Side-chain changes in a minibinder against PhnG

The target is the phosphonate C-P lyase system protein PhnG from Pseudomonadota.

Target sequence: MKTLDATSDRARWMSLLAKAPRNTLMDAATQYGPLPEFLWMRKPETGLAMVRARAGGTGMQFNQGEMTITRCAVRLVSGETGIAYIAGRDKRHAELAAIFDALMQSNARNNVRSLVLDKVERKIAEQRQAARARAQATKVEFMTMVRGED

Starting binder sequence: SLYDLLNFKGGKYRVIILIFDKNGNALDLPLQEEVEFDEDDDEDEVEEKIEKVMKKAAEEEKDENPDIADALFGEDEDGEYILVVFVEKIN

Co-folded model of the target and the binder:
């Protein structure tokens, strides 16, 4: 299996913004405070996209199906352009992801990182820990030792 | 199919390509290419034009980002990549 790294810092923060758990960007936006004025370059739009995945070992790509994608683009009055593509239909999530993508390109970058991106990372880590704990608890139940053994 | 997703009309379209690893992490910024479809293109011709666009994008990435080029259009790879291809008409 081939391991890949993101090509840029922007790809990394765009991925975090897109993957943010339900309501995490809304909560982060509340803590962040007033958002800047912006113009729509593309109002939020939900549509279908083709998903292709490589079949391992054959070298051929093939159509795996379709998924719902919501996309938008904004331009801050300060000039930065932000974009978002997220799985599903959550237009507010897409809007916030695009605004924070634009702000990450501005002098607000450090604030967005500390108030938004770090929160998203912590929330993702919490969800992974909860999933890990549930799996481990099930394992312990199956591995319970008989009373009287050490 | 992609042909069906277009609710087919000929004309100029933008192909947007999102590239993810198997864990859903984006590996590059969204890539964009333009393609033109003829009104009488059938499903095979539409798919062939999309494949040409993917090959073009791969060639452009090849020297700087060979792993991205392989995800876009490569052979004999064991890697797991997810491509999300979005096509929109240019108005």
């Amino acid at each position: 299996m081939k391991t890949l790294d993101a090509t840029s810092d922007r790809a990394r923060w765009m991925s975090l913004l897109a993957k943010a758990p339900r309501n995490t960007l809304m909560d982060a936006a509340t803590q962040y405070g007033p958002l800047p004025e912006f113009l729509w370059m593309r109002k939020p739009e939900t549509g279908l996209a083709m998903v292709r995945a490589r079949a391992g070992g054959t070298g051929m790509q093939f159509n795996q199906g379709e998924m719902t994608i919501t996309r938008c683009a904004v331009r801050l009055v300060s000039g930065e352009t932000g974009i978002a593509y997220i799985a599903g239909r959550d237009k507010r999530h897409a809007e916030l992801a695009a605004i924070f993508d634009a702000l990450m390109q501005s002098n607000a970058r450090n604030n967005v990182r500390s108030l938004v991106l770090d929160k998203v990372e912590r929330k993702i880590a919490e969800q992974r820990q909860a999933a890990r704990a549930r799996a481990q608890a099930t394992k312990v139940e199956f591995m319970t030792m008989v009373r009287g053994e050490d | 199919s992609l042909y069906d997703l277009l609710n087919f009309k000929g004309g100029k379209y933008r192909v947007i390509i999102l590239i993810f690893d198997k864990n859903g992490n984006a590996l590059d910024l969204p890539l964009q290419e333009e393609v033109e479809f003829d009104e009488d293109d059938d499903e095979d011709e539409v798919e062939e034009k999309i494949e040409k666009v993917m090959k073009k994008a791969a060639e452009e990435e090849k020297d700087e980002n060979p792993d991205i080029a392989d995800a876009l259009f490569g052979e004999d790879e064991d890697g797991e990549y997810i491509l999300v291809v979005f096509v929109e008409k240019i108005n």

All structures here are computed rather than measured, so every effect on binding is a prediction.

With the starting binder as the reference, what does I82T/E88R do?

Prediction: The pair is disfavored by the calculation. In the reference, binder strand residue E88 forms salt bridges with target R42 and R71, while I82 only grazes target V51 and R52. An arginine facing two arginines would plausibly be repelled, but this design cannot be placed reliably on the target, and neither change is tested alone.

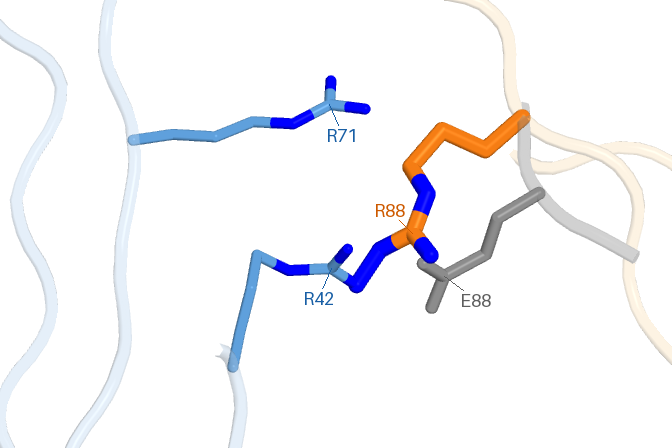
E88R beside target R42 and R71, with the old side chain gray, the new one orange and target residues blue. Here and below, any dashes link polar atoms that lie close in one sampled model; some don't hold up in repeat predictions, and the text doesn't count them.

How does the binder respond to two loop changes, K22R/D28P?

Prediction: The calculation disfavors them. Binder K22 hardly reaches target M1, whereas D28 rests against target T7 and hydrogen-bonds to it. Proline could remove that bond and constrain the loop, although the new complex is too uncertain to show this.

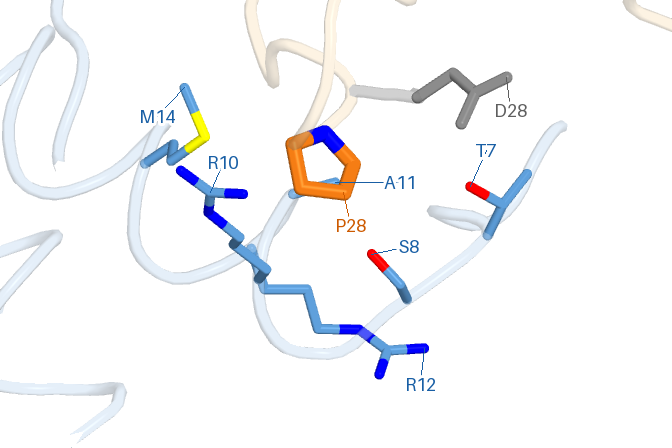
D28P, laid onto the reference pose, near target T7, S8, R10, A11, R12 and M14.

What about N23D alone, in the same loop?

Prediction: The calculation is indifferent, and the starting binder remains the reference. Binder N23 has no lasting target contact, and D23 only brushes target K19, perhaps too lightly for the opposite charges to matter.

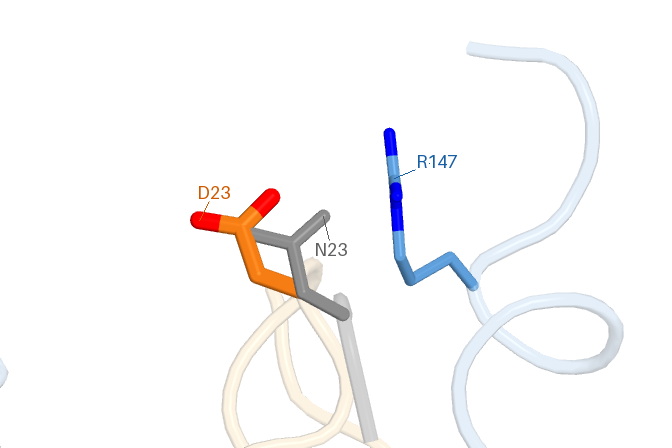
N23D, shown with target R147.

And if the design is N23D/A26F?

Prediction: This combination is strongly favored and becomes the reference. Binder A26 offers a backbone hydrogen bond to target S15. F26 keeps it and also lies against M14 and S15 on the target helix. Binder D23 now makes a backbone hydrogen bond to target K19, and binder N25 settles against S15. Since N23D alone is neutral, the gain probably comes from the ring covering surface that alanine cannot reach, possibly with help from D23.

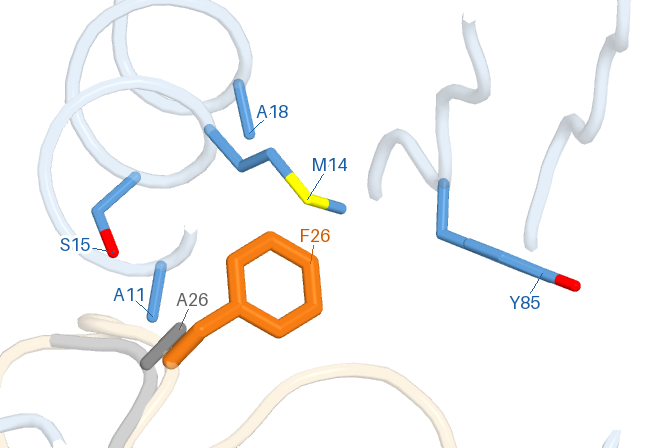
A26F among target A11, M14, S15, A18 and Y85.

What follows from L18V, in the binder's first strand?

Prediction: It is disfavored. Both side chains touch target Y85, but with valine, binder I16 loses Y85, L29 loses target A11 and P30 loses target M14. Binder F26 gains contact with A11 and Y85, yet the shorter side chain seems to loosen the surrounding hydrophobic cluster.

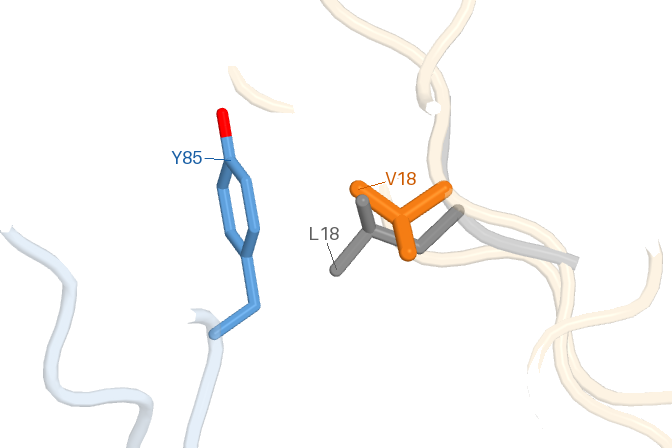
L18V next to target Y85.

Does reversing a charge in the binder's second helix, with E51R, matter?

Prediction: The design is neither favored nor disfavored, so the reference stands. Binder E51 has a salt bridge with target R52, while R51 finds no steady partner. That bridge may be worth little, or new contacts elsewhere, such as binder F26 with target A11, may offset its loss.

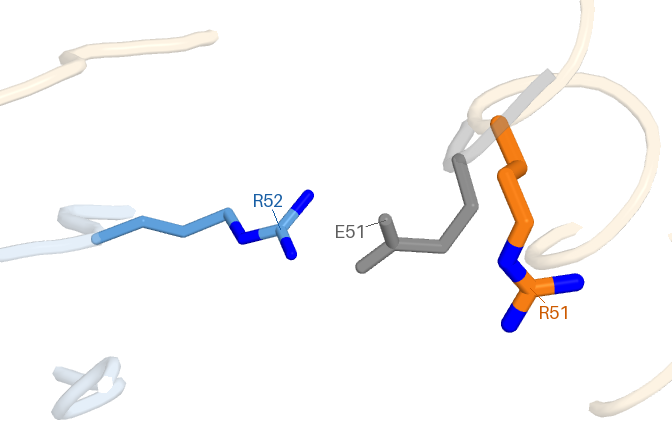
E51R, shown with target R52.

How do two loop isoleucines, F26I/G79I, fare?

Prediction: They are disfavored by the calculation. Binder I26 retains the ring's contacts with target M14 and S15, and I79 reaches target K2 and L4, where glycine only skimmed the target. However, binder N25 no longer lies against S15, and I16 loses target Y85. A branched side chain may fit the helix less well than a flat ring, but losing the flexible glycine could also be responsible.

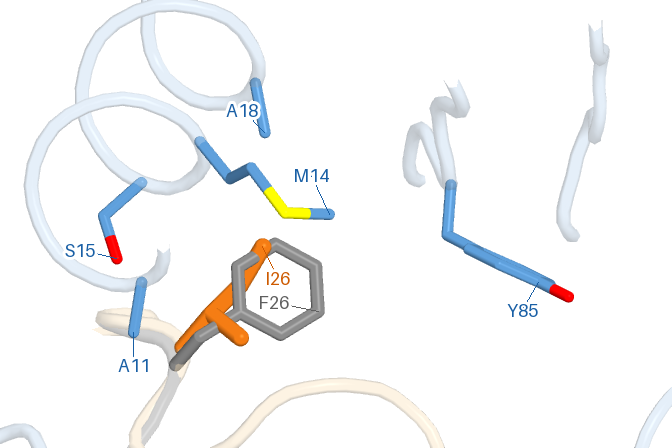
F26I among target A11, M14, S15, A18 and Y85.

What happens when D28E lengthens an acidic loop side chain?

Prediction: The calculation favors it, and E28 joins the reference. Like aspartate, it touches target T7 and hydrogen-bonds to it, so its own contacts do not explain the result. Elsewhere, binder F26 gains target A11, and binder A71 and L72 gain backbone hydrogen bonds to target Q61. The extra reach may let the loop sit more comfortably.

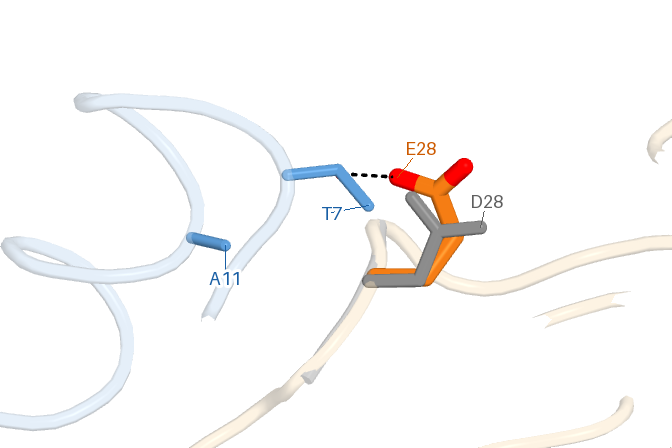
D28E beside target T7 and A11.

Turning to the binder's third strand, what is the effect of I82D/L83V?

Prediction: This design is strongly disfavored. Binder position 82 stays marginal to the interface, and V83 keeps the backbone pairing with target R52. Yet the binder shifts, and its L27 loses both target L4 and a backbone bond to target T7. Aspartate is a poor strand former and may unsettle the sheet, though its effect cannot be separated from that of valine.

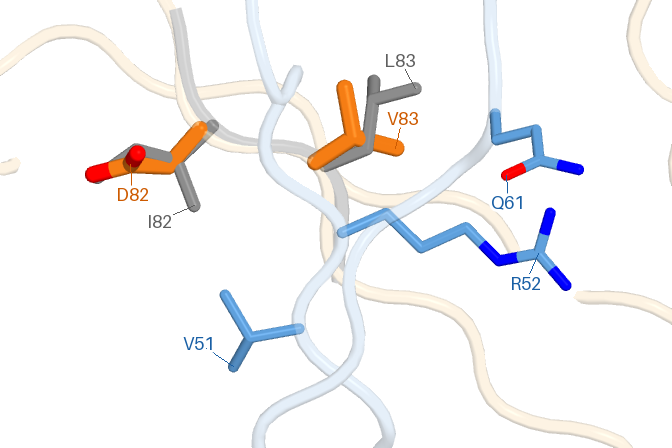
I82D and L83V near target V51, R52 and Q61.

Where does N25D/F26A leave the binder?

Prediction: The calculation strongly disfavors it. Binder D25 forms a salt bridge with target K19 in place of a hydrogen bond. Meanwhile the ring's packing against target A11, M14 and S15 dwindles to alanine's faint touch on A11 and S15. The new charge pair apparently cannot make up for the uncovered helix surface.

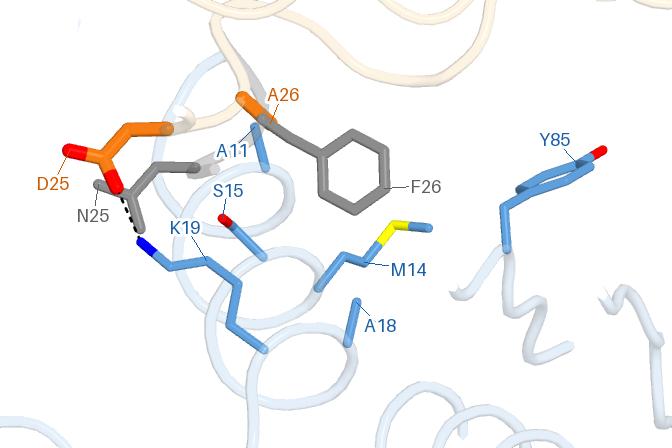
N25D and F26A with target A11, M14, S15, A18, K19 and Y85.

What comes of pairing a loop change with a strand change in L27V/L83Q?

Prediction: The result is disfavored. Binder L27 lies against target L4 and D5 and bonds through its backbone to target T7. V27 holds none of these, and neighboring E28 also loses T7. Binder Q83 keeps the backbone bond to target R52 and adds packing there, which makes the loop change the likelier cause.

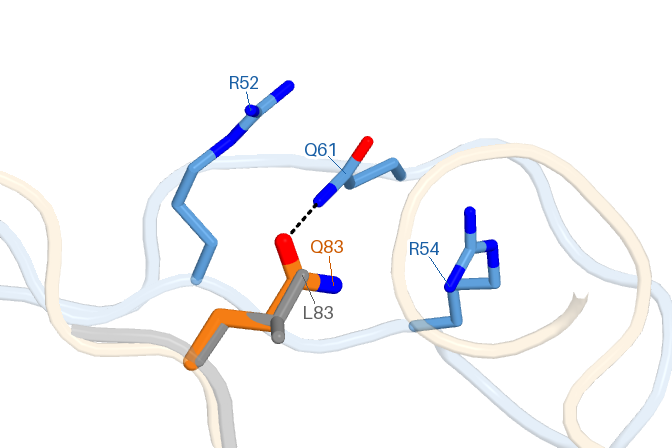
L83Q near target R52, R54 and Q61.

How does the third strand take V85I?

Prediction: The calculation has no clear preference, and the reference is unchanged. Either binder residue pairs its backbone with target M50 and leans on target R52, so the added carbon finds no new partner.

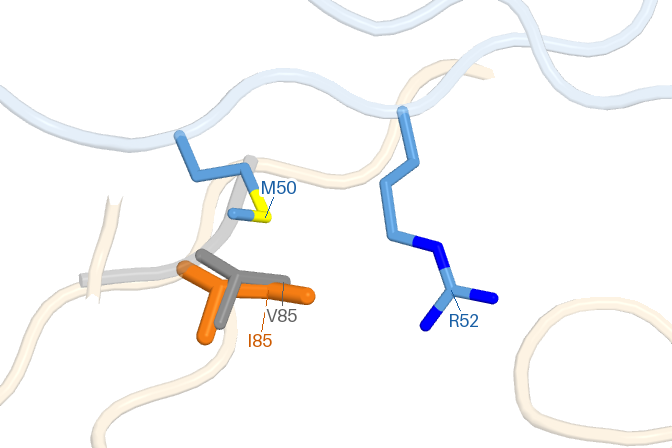
V85I beside target M50 and R52.

What if a change in the third helix accompanies it, as F73L/V85I?

Prediction: Together they are favored, and both enter the reference. Binder F73 scarcely meets target R54, L73 has no stable target contact, and I85 behaves as before. Salt bridges appear between binder E51 and target R52 and between binder D76 and target K2, and binder Y81 pairs its backbone with R54, while some other contacts lapse. As V85I alone is neutral, F73L probably acts indirectly, by itself or together with I85.

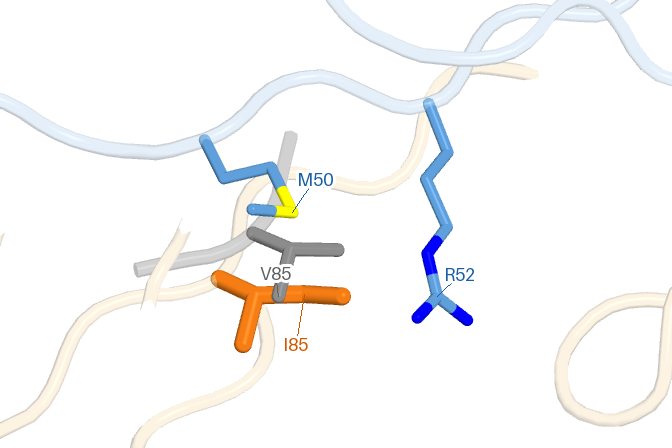
V85I in the F73L/V85I design, with target M50 and R52.

What does the loop make of N25D/F26M?

Prediction: The calculation disfavors this pair. Binder D25 hydrogen-bonds to target S15 and forms a salt bridge with target K19. Binder M26 keeps the backbone bond to S15 and touches target M14, but lacks the ring's packing on A11 and S15. Again, polar gains seem not to replace broad coverage of the helix.

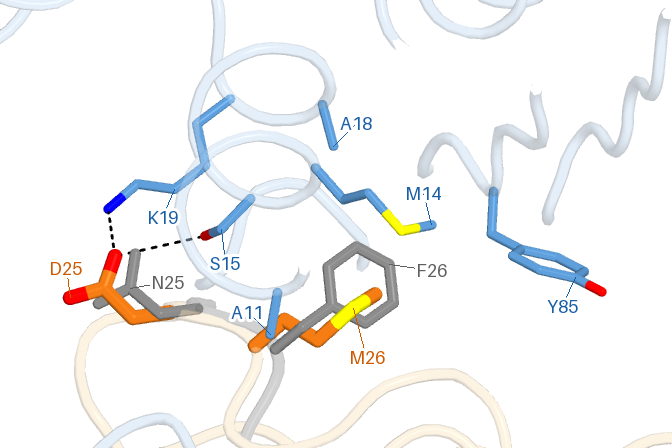
N25D and F26M with target A11, M14, S15, A18, K19 and Y85.

How does F26L/L83V compare with the reference?

Prediction: It is strongly disfavored. Binder L26 keeps target M14 and the backbone bond to S15 but no longer covers A11 or S15. Binder V83 still pairs with the backbone of target R52 but stops packing against it. The binder shifts, and its L27 leaves target L4 and D5. Both designs containing L83V shift, which casts suspicion on valine without isolating it.

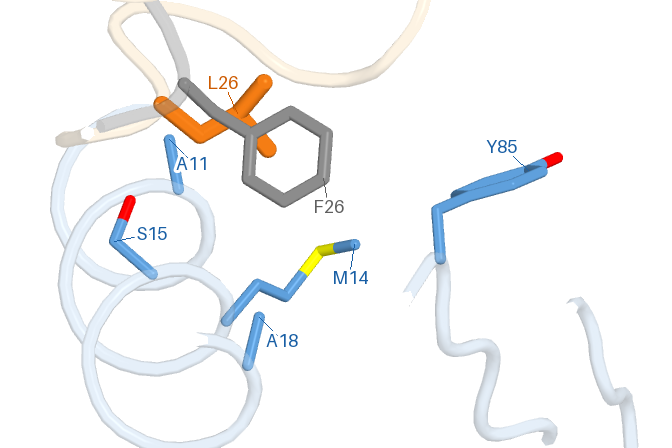
F26L among target A11, M14, S15, A18 and Y85.

The best design overall carries N23D/A26F/D28E/F73L/V85I. The calculation strongly favors it over the start and models its interface with confidence.

Final binder sequence: SLYDLLNFKGGKYRVIILIFDKDGNFLELPLQEEVEFDEDDDEDEVEEKIEKVMKKAAEEEKDENPDIADALLGEDEDGEYILVIFVEKIN

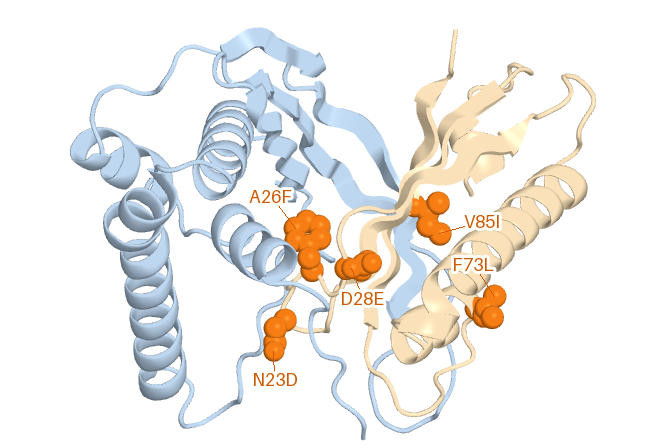
The final complex, with the target pale blue, the binder pale orange and side chains that differ from the start as orange spheres.

So what does PhnG want from a binder? The predictions favor a loop that covers the target helix at A11, M14 and S15, with phenylalanine the preferred residue among those tried at binder position 26. Around it, they favor leucine at 27 against target L4 and D5, glutamate at 28 bonding to target T7, and leucine at 18 beside target Y85.

The favored designs also pair binder strand positions 81, 83 and 85 with the backbone of target R54, R52 and M50. They keep isoleucine at 82, leucine at 83 and an acidic residue at 88 facing target R42 and R71, and the best combines leucine at 73 with isoleucine at 85.

The predictions argue against valine at binder position 18. Less certainly, because these changes come in pairs, they also argue against smaller or nonaromatic residues at 26, valine at 27 or 83, proline at 28, polar residues at 82 and a positive charge at 88.